Nanobody mutations at the interface with TusB

The target is the sulfurtransferase complex subunit TusB from Marinobacter: MTSLHTLHILNKTPGHPRSAACMEALRPGDALLLTENAVLALATSGCRGINIPVYALMPDVKARGLEQNAGEAALVSYPDMVDLTARAQHIISW

The starting nanobody, numbered sequentially along its chain: EVQLQASGGGFVQPGGSLRLSCAASGATSDFYTMGWFRQAPGKEREFVSAIDTILSSIHYYADSVKGRFTISRDNSKNTVYLQMNSLRAEDTATYYCAWSTRARLTRDNPYWGQGTQVTVSS

Backbone model:
Amino acid sequence: MTSLHTLHILNKTPGHPRSAACMEALRPGDALLLTENAVLALATSGCRGINIPVYALMPDVKARGLEQNAGEAALVSYPDMVDLTARAQHIISW
Amino acid sequence: EVQLQASGGGFVQPGGSLRLSCAASGATSDFYTMGWFRQAPGKEREFVSAIDTILSSIHYYADSVKGRFTISRDNSKNTVYLQMNSLRAEDTATYYCAWSTRARLTRDNPYWGQGTQVTVSS
Repeated sequence: MTSLHTLHILNKTPGHPRSAACMEALRPGDALLLTENAVLALATSGCRGINIPVYALMPDVKARGLEQNAGEAALVSYPDMVDLTARAQHIISW
Repeated sequence: EVQLQASGGGFVQPGGSLRLSCAASGATSDFYTMGWFRQAPGKEREFVSAIDTILSSIHYYADSVKGRFTISRDNSKNTVYLQMNSLRAEDTATYYCAWSTRARLTRDNPYWGQGTQVTVSS
């Protein structure tokens, strides 16, 4: 299926309480988009074992030198981020 | 349950072209990435190409196939295609269609269909 139920957009560091709440809210049919300091989760194995699509905003990943840490996360441009938000039924910003 | 049916393999001379198809059926609601791996005898399966099923602008190619292979998809048919041009002997392999619940395919993650044989020989 090519549609998303909920797109979760996270911009908080992995240690932030909102990051923990975000991770706990993920459900099948959702996707996670890491922006700003949330991309640090790629370095902390915070995305390991997540069984939904994980995207990370490429400028934020590059700014923090994390290209080699992407793993199974897909790096997206700003236009890709806009397209992703347009395809979700619901958007939650954390 | 999901089933993947790969087709389009065959025998071709170097420089030739083939188009592979992978049709998905069953419970496909959590397919977020589809694509292709290949395996030559005695080697591990290696990544060839993948396309995101949500964002068709997101696609990937192994360095060895960039510029020669093109991946595309048709969401109305749940089908992914691999157009293989300028084929070389080293492209000879069994090609496996794969899918994942994640945004990228890796060898450790994908679910596999049955393979289709591609043989490039003069």

All structures and outcomes here are computed predictions, untested by experiment.

Relative to the starting design, threonine in place of Phe31, glutamate in place of Asp52 and histidine in place of Thr101 are predicted to strengthen the association. Phe31 only grazed the target, whereas the smaller threonine rests on target Pro53, which binder Tyr32 gives up. Glu52 retains the hydrogen bond and packing with target Tyr55. His101 lies against target Asn51, where threonine bonded to the backbone. No single mutation can be credited, and all three carry forward in the new incumbent.

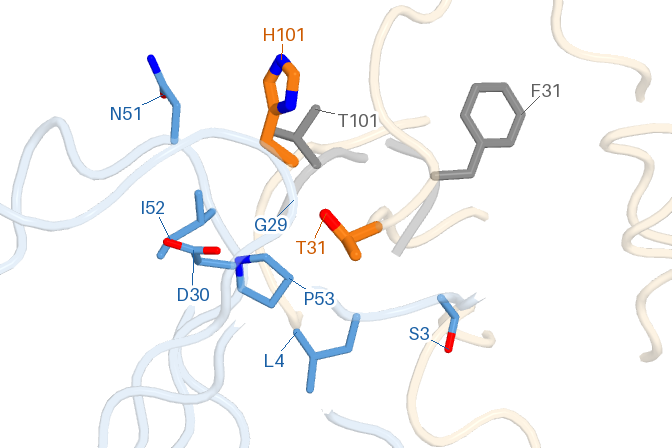
Histidine for Thr101 and threonine for Phe31 near target Asn51 and Pro53, with old side chains gray, new ones orange and target residues blue. The close-ups each come from a single predicted structure, whose polar contacts are dashed; a bond that most other predictions lack is treated as absent in the text.

The mutant with serine in place of Thr31, tyrosine in place of Arg102 and histidine in place of Thr106 loses much of its predicted affinity. It cannot be placed reliably on the target. Thr31 touched target Pro53, while Arg102 formed a salt bridge and Thr106 a hydrogen bond with target Glu72, so several contacts are disturbed at once.

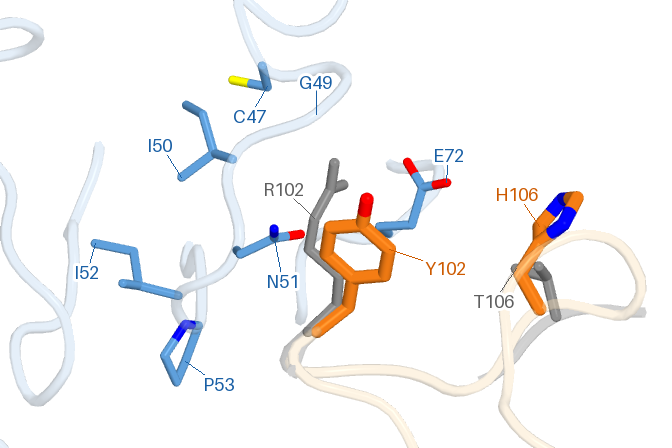
Tyrosine for Arg102 and histidine for Thr106, with target Ile50, Asn51 and Glu72.

Against the incumbent, valine in place of Ile54, glutamine in place of Ser57 and serine in place of Ile58 make the modelled interaction stronger. In CDR2, valine drops isoleucine's contacts with target Leu4 and Pro53 but keeps the packing on target Tyr55 and the backbone bond to target Arg87. Positions 57 and 58 go from marginal contact to none that persists. Binder Ser56 gains hydrogen bonds to target Asp83, and His101 to the target's Asn51 backbone, suggesting a better-seated interface. This mutant becomes the incumbent.

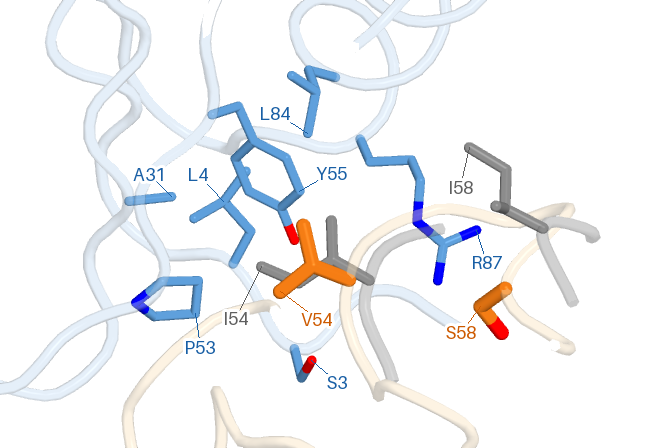
Valine for Ile54 and serine for Ile58, with target Leu4, Tyr55 and Arg87.

Histidine in place of Ser29, with isoleucine in place of both Arg102 and Thr106, is predicted to weaken the association greatly. No dependable complex emerges. Ser29 bonded to the target's Gly29 backbone, and Arg102 to its Cys47 backbone and Glu72 carboxylate. Isoleucine side chains cannot hydrogen bond, which probably suits this polar patch poorly.

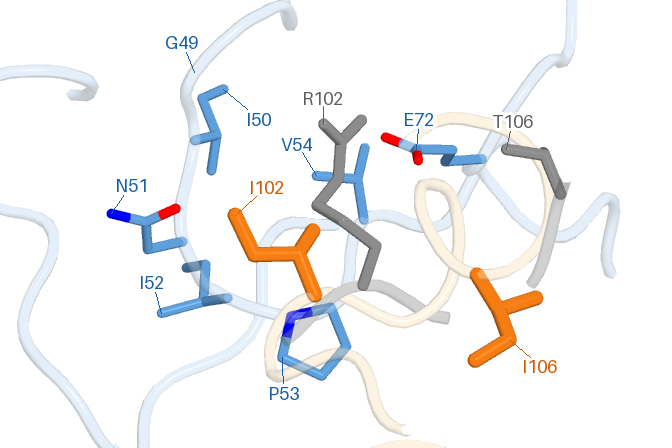
Isoleucine for Arg102 and Thr106, overlaid on the incumbent's pose near target Ile50 and Glu72.

The mutant with glutamate in place of Asp30, isoleucine in place of Val54 and arginine in place of Leu55 suffers a large loss of predicted affinity. Its position on the target is uncertain. Binder Asp30 was peripheral and isoleucine has occupied position 54 before, so suspicion falls on Arg55. Leucine nestled among target Tyr55, Asp80, Asp83 and Leu84, a site that may need nonpolar packing despite its acidic residues.

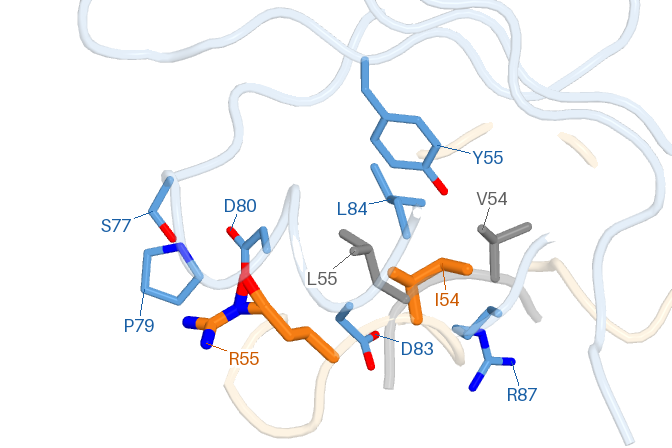
Arginine for Leu55 and isoleucine for Val54, with target Tyr55, Asp80, Asp83 and Leu84.

Compared with the incumbent, tyrosine in place of Ser29, serine in place of Leu55 and histidine in place of Arg102 make the computed interaction far weaker. The binding geometry is unresolved. Serine is probably too small to reproduce leucine's packing, and histidine, shorter and mostly neutral, is a poor substitute in the salt bridge to target Glu72.

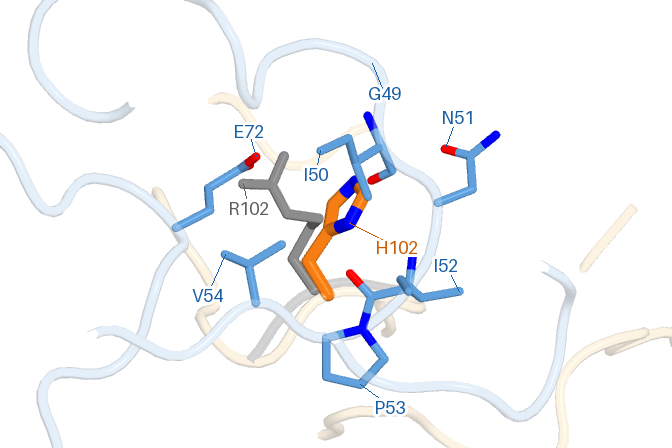
Histidine for Arg102, overlaid on the incumbent's pose near target Ile50 and Glu72.

Arginine in place of Thr53 and tyrosine in place of Arg102 are predicted to strengthen the association. Position 53 trades a glancing contact with target Arg87 for a backbone bond to target Thr2. Tyr102, in CDR3, gives up the salt bridge and the Cys47 bond but hydrogen bonds to the target's Gly49, Ile50 and Asn51 backbone and to Asn51 itself, while packing against its Asn51, Ile52, Val54 and Glu72. A ring with a polar tip seems well matched to this mixed surface. Both mutations join the incumbent. The earlier setback with Tyr102 therefore likely came from its companion mutations or the different background.

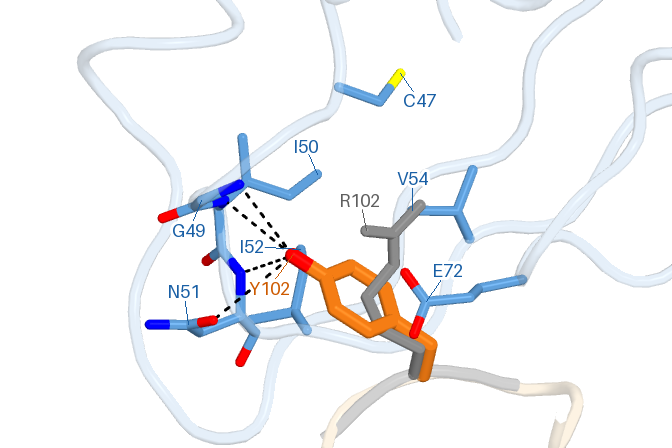
Tyrosine for Arg102, with target Gly49, Ile50, Asn51, Ile52 and Glu72.

The mutant with tyrosine in place of Arg104 and asparagine in place of Thr106 is expected to lose affinity sharply. It settles into no trustworthy pose. Arg104 lay along target Glu72, Ala73 and Ala74, bonding to the target's Gly71 backbone and pairing main chains with Glu72, which Thr106 also touched. A rigid ring may be unable to follow that path.

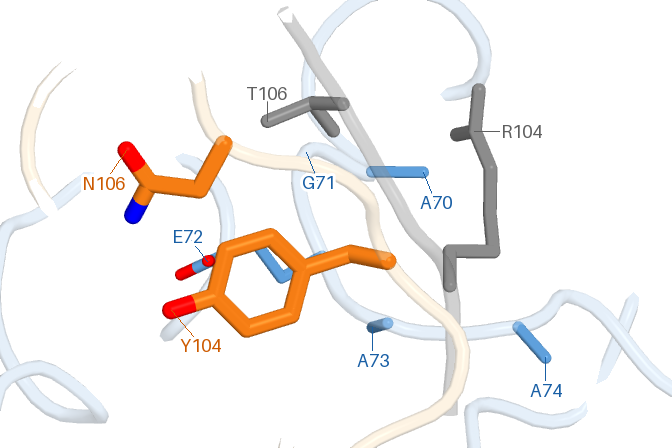
Tyrosine for Arg104 and asparagine for Thr106, overlaid on the incumbent's pose beside target Gly71 to Ala74.

Relative to the incumbent, asparagine in place of Thr31 and lysine in place of both Ser56 and Thr106 make the predicted interaction much weaker. The complex is poorly defined. Thr31 fitted against target Gly29 and Pro53, Ser56 bonded to target Asp83, and Thr106 touched target Glu72. Lysine complements those acids in charge, but may be too long for such close contacts.

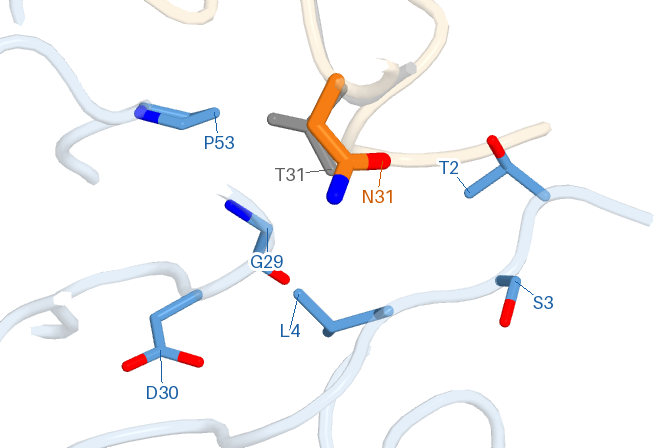
Asparagine for Thr31, overlaid on the incumbent's pose near target Gly29 and Pro53.

Proline in place of Val54 and valine in place of Ala103 severely weaken the modelled association. No credible arrangement is found. Proline lacks an amide hydrogen and could distort the backbone that bonds to target Arg87. Ala103 sat against target Tyr55 and Ala74 while pairing main chains with target Glu72, where a branched side chain may not fit.

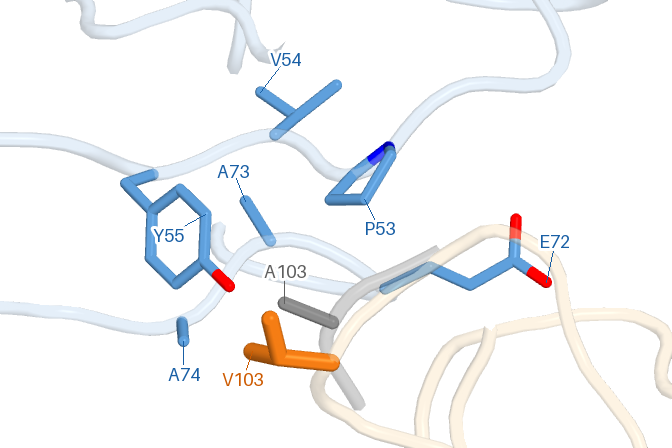
Valine for Ala103, overlaid on the incumbent's pose near target Tyr55, Glu72 and Ala74.

The mutant with isoleucine in place of Thr28, glycine in place of Ser29 and glutamine in place of Tyr102 shows a steep drop in predicted affinity. Both CDR1 positions lose touch with target Pro28. Gln102 keeps a bond to the target's Ile50 backbone and contact with its Glu72, but loses tyrosine's hold on target Gly49, Asn51, Ile52 and Val54. A polar tip alone appears insufficient, though the CDR1 losses may contribute.

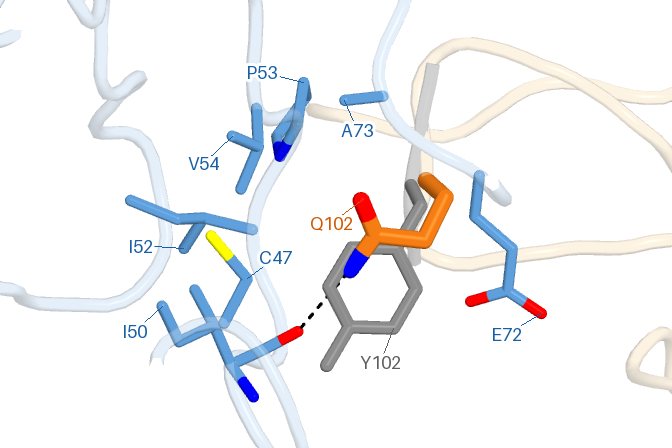
Glutamine for Tyr102, with target Ile50, Ile52, Val54 and Glu72.

Against the incumbent, glycine in place of Ala103 and histidine in place of Arg104 make the computed interaction far weaker. The binder's placement is unreliable. Both original residues paired main chains with target Glu72. Glycine removes a packing methyl group and may loosen the loop, while histidine lacks arginine's reach.

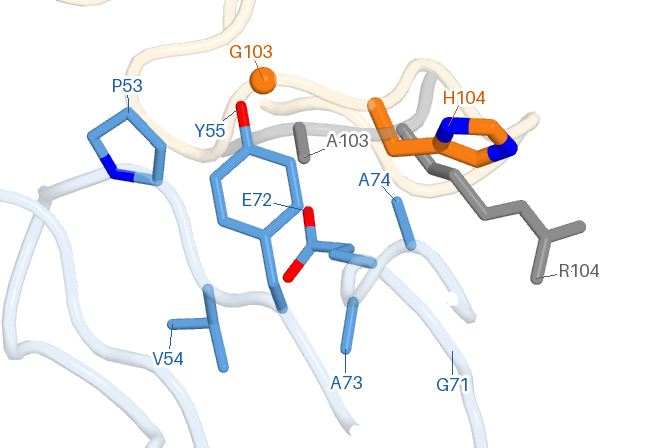
Histidine for Arg104 and glycine for Ala103, overlaid on the incumbent's pose near target Tyr55, Glu72 and Ala74.

Tyrosine in place of Glu52, alanine in place of Ser56 and valine in place of Tyr102 are predicted to weaken the association drastically. No convincing complex forms in the model. Each mutation replaces a hydrogen-bonding side chain, whose partners were target Tyr55, Asp83 and the Gly49 to Asn51 loop respectively, so any could be responsible.

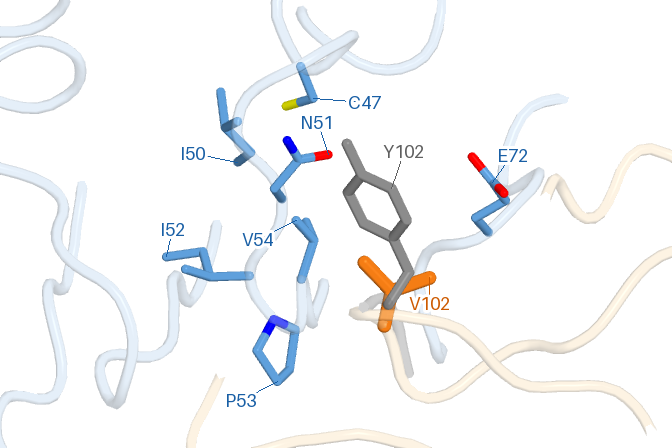
Valine for Tyr102, overlaid on the incumbent's pose near target Ile50, Asn51 and Ile52.

The mutant with serine in place of Asp30, asparagine in place of Tyr102 and glutamate in place of Arg104 forfeits much of its expected affinity. Its orientation is undetermined. Binder Asp30 bonded to target Thr2 through its backbone, which serine could also do. Likelier causes are the missing ring at 102 and a negative charge beside target Glu72.

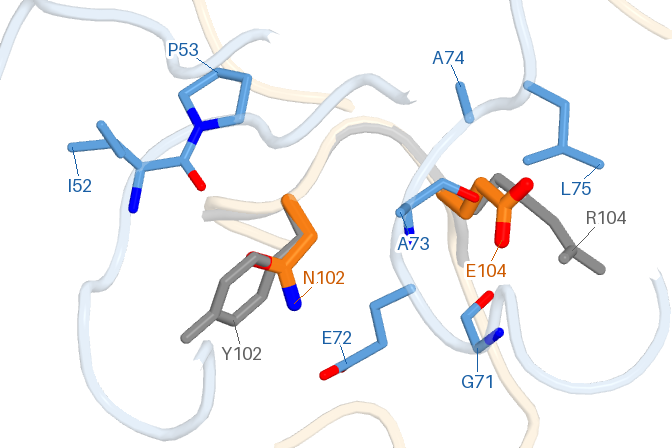
Asparagine for Tyr102 and glutamate for Arg104, overlaid on the incumbent's pose near target Ile52 and Glu72.

Compared with the incumbent, leucine in place of Glu52 and aspartate in place of Ser100 make the predicted interaction much weaker. The model cannot place this mutant with assurance. Leucine cannot accept the hydrogen bond from target Tyr55, and aspartate may repel target Glu72, which Ser100 only brushed.

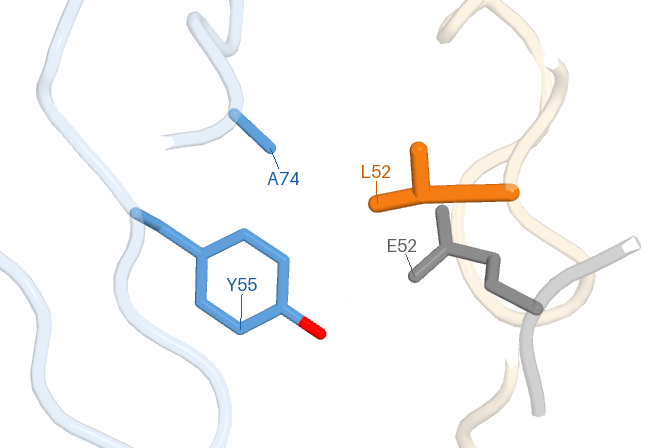
Leucine for Glu52, with target Tyr55 and Ala74.

Isoleucine in place of Leu105 and serine in place of Asp108 strengthen the modelled association. Neither original residue held a lasting contact, nor does Ile105. Ser108 just reaches target Glu72, and binder Thr106 regains its hydrogen bond to that residue. Removing a nearby negative charge may help, although the contacts explain little of the gain. This mutant becomes the incumbent.

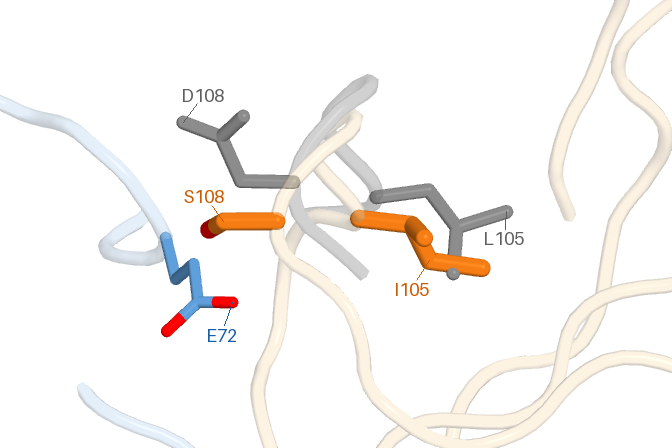
Serine for Asp108 and isoleucine for Leu105, with target Glu72.

The mutant with phenylalanine in place of Thr31, aspartate in place of Glu52 and isoleucine in place of Val54, all starting residues, loses predicted affinity heavily. Phe31 leaves target Gly29 and Pro53. Asp52 still bonds to target Tyr55, but neither it nor Ile54 packs on that ring, with isoleucine leaning on target Arg87 instead. Binder Ser29 and His101 also disengage. New contacts from binder Tyr32, Ala103 and Arg104 apparently do not compensate.

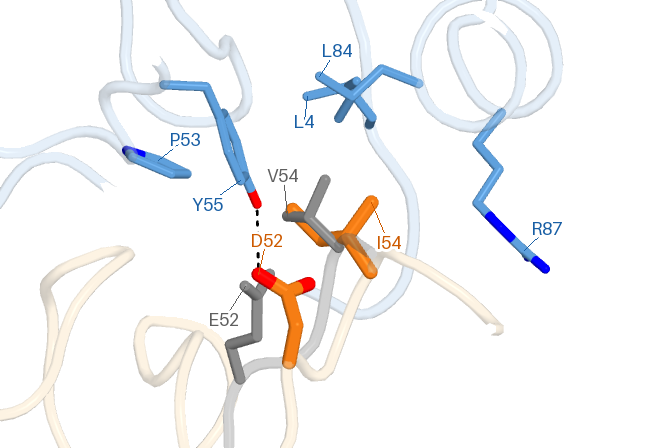
Isoleucine for Val54 and aspartate for Glu52, with target Pro53, Tyr55 and Arg87.

Relative to the incumbent, phenylalanine in place of both Thr31 and Tyr102, with tyrosine in place of Arg104, makes the computed interaction far weaker. No well-defined complex results. Phe102 lacks the hydroxyl for bonding to the target's Gly49 to Asn51 loop, but Phe31 and Tyr104 have each appeared in other weakened mutants, so the hydroxyl's share is unknown.

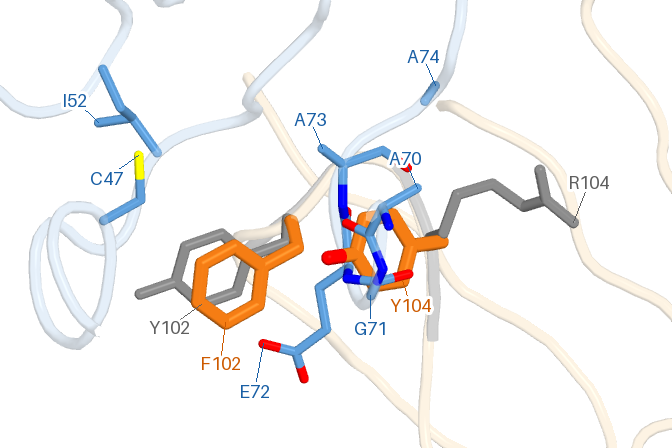
Phenylalanine for Tyr102 and tyrosine for Arg104, overlaid on the incumbent's pose near target Ile52, Glu72 and Ala74.

The best design overall is the incumbent that acquired Ile105 and Ser108, with a confidently modelled interface and far stronger predicted binding than the start: EVQLQASGGGFVQPGGSLRLSCAASGATSDTYTMGWFRQAPGKEREFVSAIERVLSQSHYYADSVKGRFTISRDNSKNTVYLQMNSLRAEDTATYYCAWSHYARITRSNPYWGQGTQVTVSS

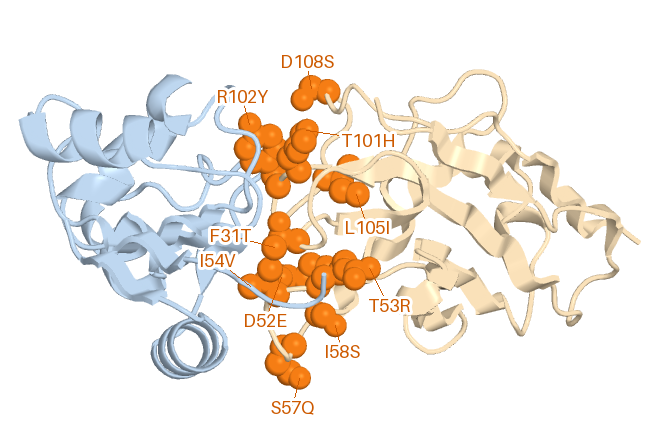
The whole final complex, with the target pale blue, the binder pale orange and side chains that differ from the start as orange spheres.

The predictions favor a binder that surrounds target Tyr55, using glutamate at binder position 52 for a hydrogen bond and compact nonpolar residues, Val54, Leu55 and Ala103, for packing. On one side, binder Ser56 bonds to target Asp83. On the other, binder His101 and Tyr102 engage the target loop around Asn51, with tyrosine supplying both a ring and a polar tip. Target Glu72 is best met by binder Arg104 and Thr106, and the target's Pro28, Gly29 and Pro53 by small residues, binder Ser29 and Thr31.

The predictions disfavor extra bulk at binder position 31, charged or small polar replacements for Leu55, resizing Ala103, replacing Tyr102, Arg104 or Thr106, and acidic residues near target Glu72. Because every mutant combined several mutations, these preferences are inferred from groups of changes and remain provisional for any single position.